The binder covered a mostly helical face of an HPt domain-containing protein from Desulfovibrio, a surface where exposed leucines sit among acidic and basic side chains.

Target sequence: MVLNRHGAMQLLGLDADCYEELLNVMRGEVGEWLIFFQQADRCETEMLRARAHRLKSDAANIGAERVRHAARVLEQAIREKQQADEVEHFRRLLVQELRELERAIV

The starting antibody Fv: VH: QVQLVESGGGLIQPGGSLRLSCAASGFTFSSYFMSWVRQAPGKGLEWVSVILIRGPTKYADSVKGRFTISRDNSKNTLYLQMNSLRAEDTAVYYCARVSGIYLFLDYWGQGTLVTVSS VL: QSALTQPPSASGSPGQSVTISCTGTSSDLIDHGRVSWYQQHPGKAPKLMIYEVFNRASGVPDRFSGSKSGNTASLTVSGLQAEDEADYYCSSVILGLFRTVFGGGTKLTVL

Computed backbone of the complex, before any changes:
């Protein structure tokens, strides 16, 4: 799911009002994630892996299951030292999922 | 530039009440969670309370039922109403701005001293 | 007792490196970018140094760095300077409760 609200609320033990408060914070964060991953072809591979690793965790906490999956796949491709064009493919998929998440939160 | 300025501290007897204020400037106050953190003399930092954007509040167990955090967005001001004060509430009280999904405290005021003593 | 444990003191000579540990009762307190570090000079307010385990706050020199392993987050101060003498607090969050947790603090002395 782009955003599994009920799953995230159950995981965190939050009522709807508190979850919406957390989601308001996330609107700014998603924008910054999007900027980073759109321009990440200029950063070190390890920096890209570390940011993907962290995004996987952040996405899990709010129920952003597709972003979580895309970040995990990108992180894994880097750990396995897959070819640069394959890493670039997974990065672009993550950017696509971040745009979908941005629309779903607005 | 972000500024937070606490006021309202002072000397009070046990059982008394006191209201702290935190004047905020340099940012859109209504868009941030805000916290109170206290520090007893010679001791470490202790989280007291947080107020979220839409009004939900959370408290440390040690102050729950006695302290009330509130905000007035039209005045860019955070408050802490402290009732039934005890000697162990003696501390410097800081207001802090909450940032990020992991709620780190990116800006702090200078603090205001509350002393509870007979 | 705090759920985050720090050594009460640490020390080093000018130019050396010192690492301050912050151990949680579980990995949940340390994982997922939850750790931040605050510096406090005597009589002053705390100042955010490191947020989300690794990120330096604005204006913080790159000789301050954060790391983690297992249940432990660490603050490393390299190239020690006299002004680094201060108390250092780690912090984490219990996200479902919106509750901030602080370690007990570490007094860093520059010899």
């Amino acid at each position: 799911m782009v955003l599994n609200r009920h799953g995230a609320m159950q995981l965190l033990g939050l009522d709807a009002d508190c979850y919406e408060e957390l989601l308001n914070v996330m609107r700014g964060e998603v924008g910054e994630w999007l900027i980073f991953f759109q321009q990440a072809d200029r950063c070190e591979t390890e920096m890209l892996r570390a940011r993907a690793h962290r995004l996987k965790s952040d996405a899990a906490n709010i129920g952003a299951e597709r972003v979580r999956h895309a970040a995990r796949v990108l992180e894994q491709a880097i750990r396995e030292k897959q070819q640069a064009d394959e890493v670039e493919h997974f990065r672009r998929l993550l950017v696509q999922e971040l745009r979908e998440l941005e629309r779903a939160i607005v | 530039q972000v500024q937070l300025v606490e006021s309202g501290g002072g000397l009070i007897q046990p059982g008394g009440s006191l209201r702290l204020s935190c004047a905020a400037s340099g940012f859109t106050f209504s868009s941030y969670f805000m916290s109170w953190v206290r520090q007893a003399p010679g001791k470490g930092l202790e989280w007291v309370s947080v107020i979220l954007i839409r009004g939900p509040t959370k408290y440390a167990d040690s102050v729950k039922g006695r302290f009330t955090i509130s905000r007035d967005n039209s005045k860019n001001t955070l408050y802490l109403q402290m009732n039934s004060l005890r000697a162990e509430d003696t501390a410097v009280y800081y207001c802090a701005r909450v940032s990020g999904i992991y709620l780190f405290l990116d800006y702090w005021g200078q603090g205001t001293l509350v002393t509870v003593s007979s | 007792q705090s759920a985050l444990t720090q050594p009460p003191s640490a020390s080093g000579s000018p130019g050396q490196s010192v690492t301050i540990s912050c151990t949680g009762t579980s990995s949940d307190l340390i994982d997922h970018g939850r750790v931040s570090w605050y510096q406090q000079h005597p009589g002053k307010a705390p100042k955010l140094m490191i947020y989300e385990v690794f990120n330096r706050a604005s204006g913080v020199p790159d000789r301050f760095s954060g790391s983690k392993s297992g249940n432990t987050a660490s603050l490393t101060v390299s190239g020690l300077q006299a002004e680094d003498e201060a108390d250092y607090y780690c912090s984490s969050v219990i996200l479902g409760l919106f509750r901030t947790v602080f370690g007990g603090g570490t007094k860093l002395t520059v010899l």

Numbering runs sequentially along each chain, and binder residues are marked VH or VL. All structures and binding effects here came from computation, with nothing measured.

## Mutant 1: VH 33 and VL 52

VH phenylalanine 33 to arginine came with VL glutamate 52 to glutamine. The phenylalanine had rested on target Glu21 and Val25, and the glutamate had paired with target Arg54. With both made, predicted affinity fell sharply. No reliable pose emerged, perhaps because ring packing and a salt bridge were removed together.

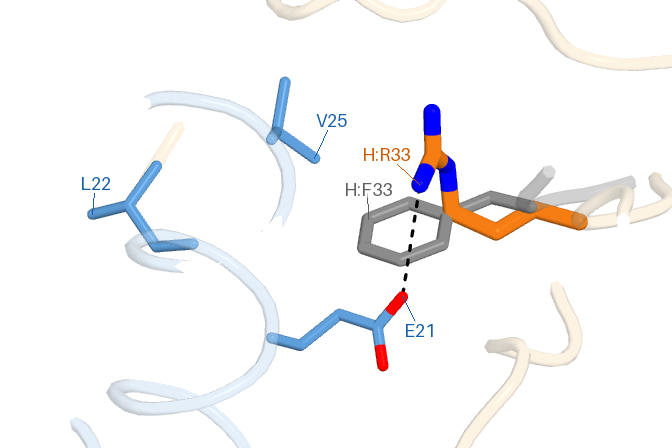
VH phenylalanine 33 to arginine near target Glu21, Leu22 and Val25, with the old side chain gray, the new orange and the target blue. Only one of the repeated predictions is pictured each time, with dashes for its possible hydrogen bonds; only those that persist from model to model count as bonds in the text.

## Mutant 2: CDR-H2 and VL 95

VH leucine 52 to tyrosine, isoleucine 53 to valine and arginine 54 to glutamine replaced three residues touching target Glu21. VL leucine 95 to phenylalanine replaced one against target Leu12, Leu22 and Asn61. The model said these greatly weakened the interface. It could not place the binder convincingly, leaving the cause unclear.

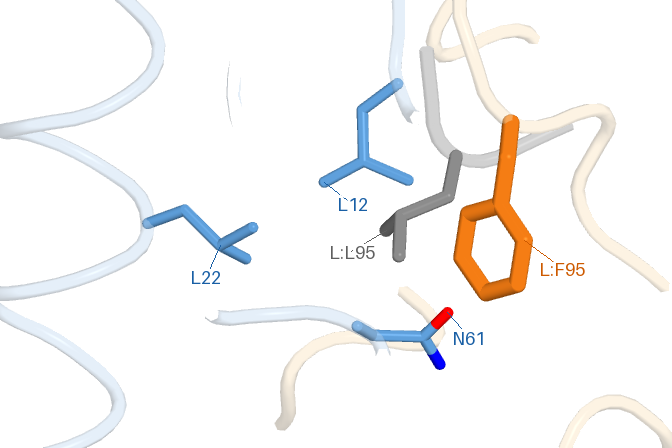
VL leucine 95 to phenylalanine, overlaid on the earlier pose, near target Leu12, Leu22 and Asn61.

## Mutant 3: three loops

This mutant combined VH leucine 52 to isoleucine, glycine 100 to aspartate and tyrosine 102 to isoleucine with VL phenylalanine 98 to tyrosine. The old residues had, respectively, touched target Glu21, grazed Val25 and Glu29, hydrogen-bonded to Asp58 and Asn61, and leaned on Leu14 and Cys18. Predicted binding was much weakened, with no dependable pose. Adding aspartate near target Glu29 may have contributed.

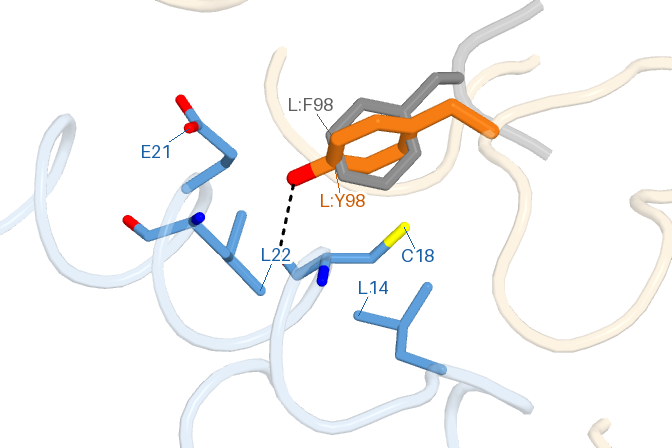
VL phenylalanine 98 to tyrosine near target Leu14, Cys18, Glu21 and Leu22.

## Mutant 4: VH 100

VH glycine 100 to lysine changed a residue that only skimmed target Val25 and Glu29. The mutant was predicted to stick far better and became the working design.

The pose shifted. VH Ile101 left target Leu22 and met Gly28, while VH Tyr102 traded hydrogen bonds to target Asp58 and Asn61 for packing and a backbone hydrogen bond at Glu29. The lysine merely brushed target Val25, so its own contacts did not explain the gain. Its charge may have suited the acidic surroundings.

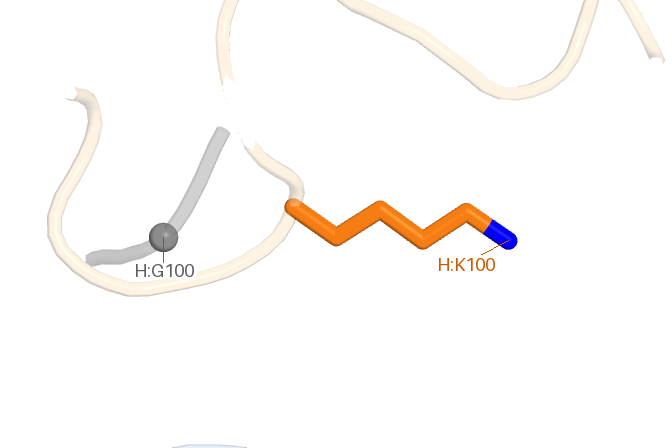
VH glycine 100 to lysine, with the old binder overlaid on the new pose and no target residue close enough to draw.

## Mutant 5: VH 53 and VL 95

VH isoleucine 53 to asparagine altered a residue whose backbone bonded to target Glu21, and VL leucine 95 to arginine altered one against target Leu22. The pair severely compromised predicted affinity. The pose was uncertain, possibly because a charge was ill suited beside that leucine.

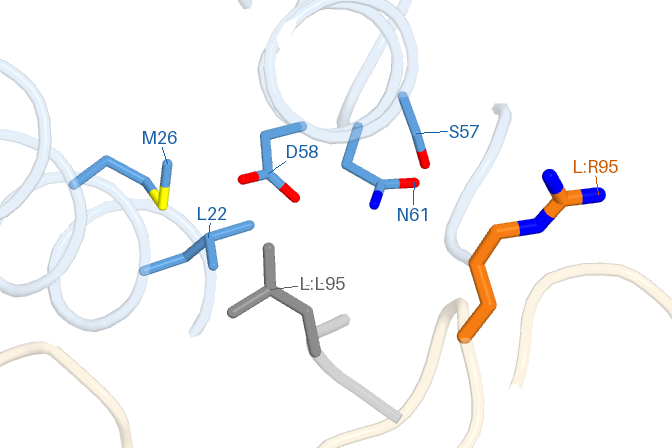
VL leucine 95 to arginine, overlaid on the earlier pose, near target Leu22, Met26 and Asp58.

## Mutant 6: VH 101 and VL 95

VH isoleucine 101 to arginine accompanied VL leucine 95 to valine. The isoleucine had lain against target Gly28 and Glu29, the leucine against Leu22. The target was expected to find this a looser partner. The arginine and VH Tyr102 gained a salt bridge and a hydrogen bond, respectively, to target Glu32, but the valine scarcely reached Leu22. Lost packing may have outweighed those gains in this setting.

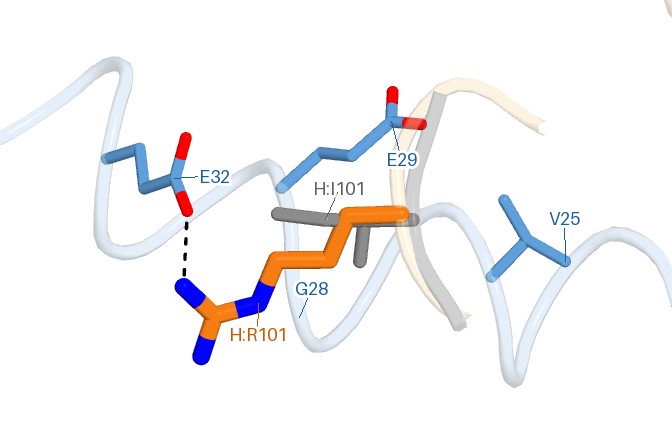
VH isoleucine 101 to arginine near target Gly28, Glu29 and Glu32.

## Mutant 7: CDR-H2, CDR-H3 and VL 95

VH arginine 54 to asparagine, lysine 100 to tryptophan and tyrosine 102 to histidine joined VL leucine 95 to serine. The originals had met target Glu21, Val25, Glu29 and Leu22, respectively. Computed affinity dropped steeply, and no trustworthy pose was found. Removing two positive charges near an acidic helix may have mattered.

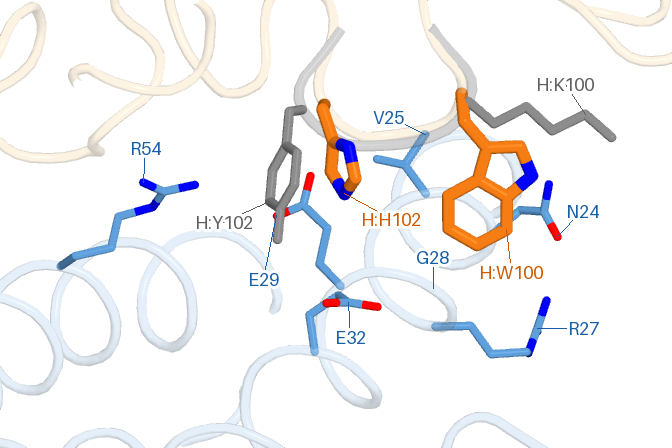
VH tyrosine 102 to histidine and lysine 100 to tryptophan, overlaid on the earlier pose, near target Val25, Glu29 and Glu32.

## Mutant 8: VH 101 and VL 33

VH isoleucine 101 to tyrosine was paired with VL glycine 33 to methionine. The isoleucine had touched target Gly28 and Glu29, and the glycine's backbone had bonded to target Arg54. The model indicated a much weaker interface. The tyrosine kept only Gly28, the methionine swapped the hydrogen bond for packing, and VL His32 lost target Ser57. Extra bulk may have disturbed the fit.

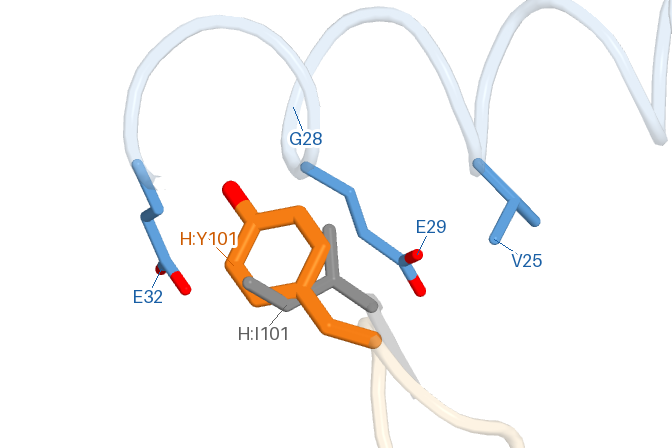
VH isoleucine 101 to tyrosine near target Gly28, Glu29 and Glu32.

## Mutant 9: VL 33 and 34

VL glycine 33 to serine and arginine 34 to valine changed neighbors that contacted target Arg54, the arginine also forming salt bridges to target Glu29 and Asp58. Modelled binding was greatly reduced, without a credible pose. Losing those bridges was a plausible cause.

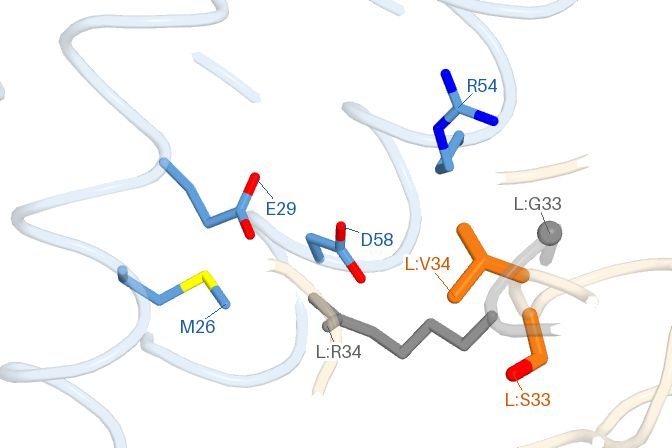
VL arginine 34 to valine and glycine 33 to serine near target Glu29, Arg54 and Asp58.

## Mutant 10: both chains

VH leucine 52 to phenylalanine and leucine 103 to tyrosine came with VL arginine 34 to glycine and leucine 95 to isoleucine. The leucines had touched target Glu21, Val25 and Leu22, respectively, and the arginine had bridged Glu29 and Asp58. This binder was predicted to hold far less well than the working design. Its placement was unresolved, and the missing arginine was again one suspect.

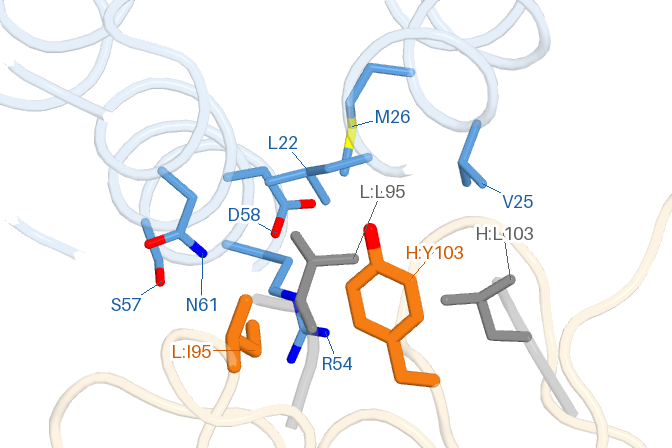
VL leucine 95 to isoleucine and VH leucine 103 to tyrosine near target Leu22, Val25 and Asp58.

## Mutant 11: VL 31

VL aspartate 31 to leucine replaced a residue that packed against and hydrogen-bonded to target His53. The substitution lowered predicted affinity. Leucine kept the packing but lost the bond, suggesting that this histidine preferred a polar partner.

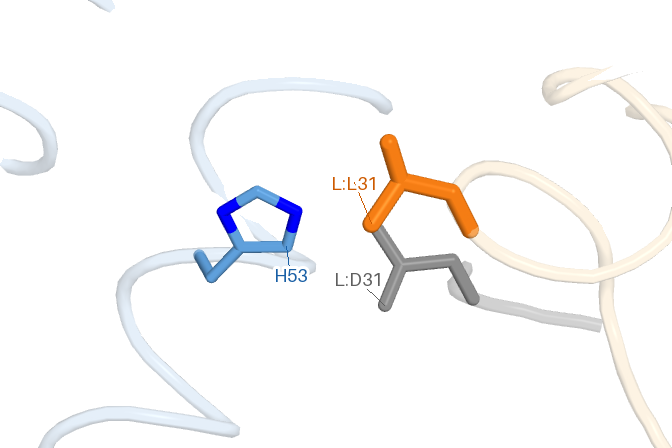
VL aspartate 31 to leucine beside target His53.

## Mutant 12: VH 33 and VL 96

VH phenylalanine 33 to tryptophan came with VL glycine 96 to proline. The phenylalanine had covered target Glu21 and Val25, while the glycine hardly reached target Leu12 and Leu14. The target was expected to find this a tighter partner, and it became the working design.

Tryptophan kept the packing and added a hydrogen bond to Glu21. Proline settled against target Leu12, Leu22 and Asn61, perhaps also stiffening its loop. Either could have helped, as could new contacts elsewhere, including a salt bridge from VL Glu52 to target Arg51.

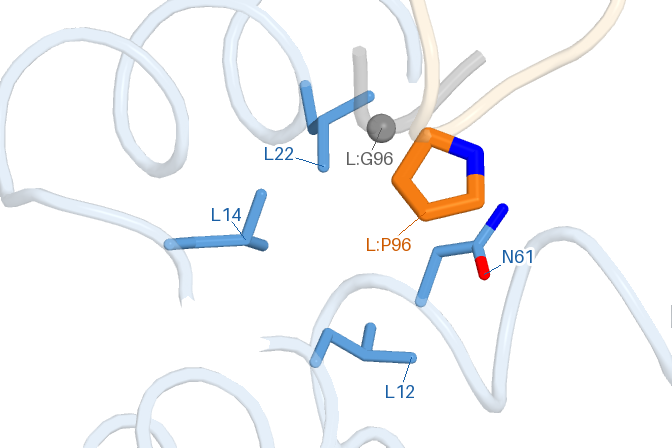
VL glycine 96 to proline near target Leu12, Leu14, Leu22 and Asn61.

## Mutant 13: CDR-H2 and VL 52

VH arginine 54 to histidine, glycine 55 to proline and proline 56 to isoleucine altered a loop touching target Asp17, Cys18, Glu20 and Glu21. VL glutamate 52 to serine replaced the partner of target Arg51 and Arg54. Predicted affinity plunged, and no firm pose remained. Lost salt bridges or a reshaped turn could have been responsible.

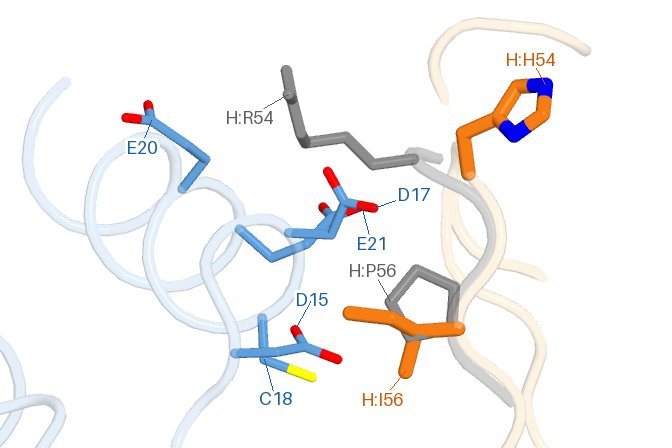
VH arginine 54 to histidine and proline 56 to isoleucine, overlaid on the earlier pose, near target Asp17, Cys18 and Glu21.

## Mutant 14: VH 52 and CDR-L3

VH leucine 52 to phenylalanine, at target Glu21, joined VL leucine 95 to methionine, proline 96 to arginine and phenylalanine 98 to tryptophan. Together, the VL residues had covered target Leu12, Cys18, Glu21, Leu22 and Asn61. The model reported a badly weakened interface and no convincing pose. Added bulk and charge may have overloaded this largely nonpolar patch.

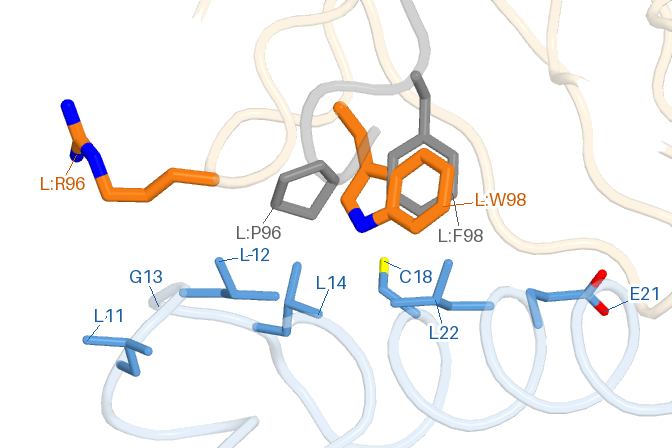
VL phenylalanine 98 to tryptophan and proline 96 to arginine near target Leu12, Cys18 and Leu22.

## Mutant 15: VH 101, CDR-L1 and VL 95

VH isoleucine 101 to arginine and VL leucine 95 to valine returned, alongside VL isoleucine 30 to valine and histidine 32 to aspartate. VH Ile101 had touched target Gly28 and Glu29, VL Leu95 had touched Leu22, VL His32 had bonded to His53, and VL Ile30 had lacked a steady contact. Predicted binding improved, and all four were kept.

The arginine bonded to the backbone of target Gly28 and paired with Glu32, while the aspartate preserved the His53 bond. Both valines made little or no contact. Since the returning pair had fared worse in mutant 6, the difference presumably lay in the CDR-L1 changes or the substitutions inherited from mutant 12.

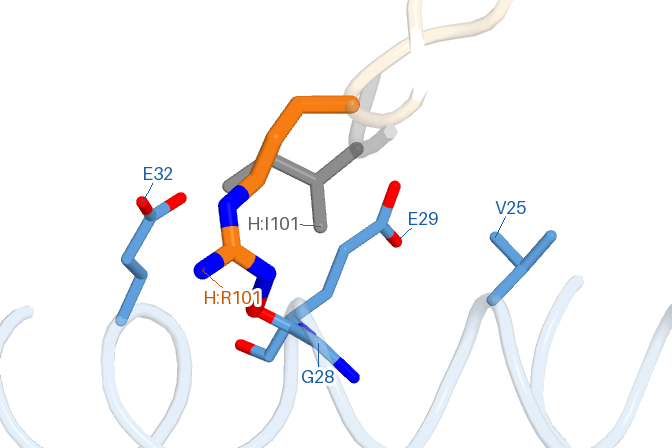
VH isoleucine 101 to arginine near target Val25, Gly28, Glu29 and Glu32.

## What the target wants

Mutant 15 was the best overall, with a confidently modelled interface and far better predicted binding than the start. It carried VH Trp33, Lys100 and Arg101, and VL Val30, Asp32, Val95 and Pro96.

Final sequence: VH: QVQLVESGGGLIQPGGSLRLSCAASGFTFSSYWMSWVRQAPGKGLEWVSVILIRGPTKYADSVKGRFTISRDNSKNTLYLQMNSLRAEDTAVYYCARVSKRYLFLDYWGQGTLVTVSS VL: QSALTQPPSASGSPGQSVTISCTGTSSDLVDDGRVSWYQQHPGKAPKLMIYEVFNRASGVPDRFSGSKSGNTASLTVSGLQAEDEADYYCSSVIVPLFRTVFGGGTKLTVL

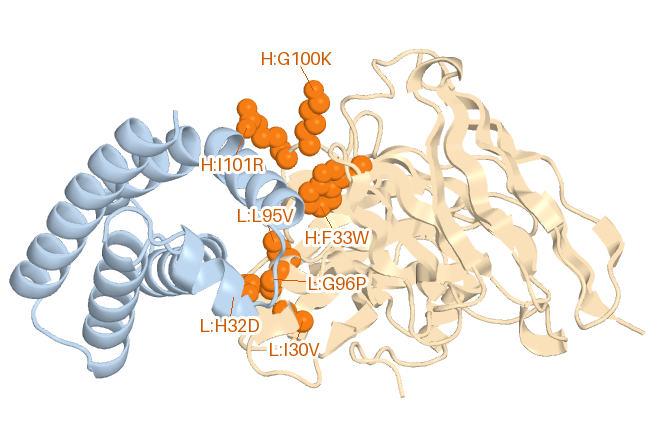
The final complex, with the target pale blue, the binder pale orange and changed side chains as orange spheres.

The predictions favored positive charge along the target's acidic helix. VH Lys100 was the only gain traced to one substitution, while VH Arg54 and Arg101 paired with target Asp17 and Glu32. Target Glu21 took packing and hydrogen bonds from VH Trp33 and CDR-H2, and Glu29 supported the ring of VH Tyr102.

The target's Leu12, Leu14, Cys18 and Leu22 suited nonpolar partners, VL Pro96 and Phe98. Its His53 favored hydrogen-bond acceptors, supplied by VL Asp28, Asp31 and Asp32. Its Arg54 engaged VL Glu52 and the VL Gly33 backbone, and its Asp58 paired with VL Arg34.

The predictions argued most directly against leucine at VL 31. They also discouraged removing the charges at VH 54, VL 34 or VL 52, enlarging VL Gly33, and putting arginine against the leucine patch, although those changes were tested only in combinations.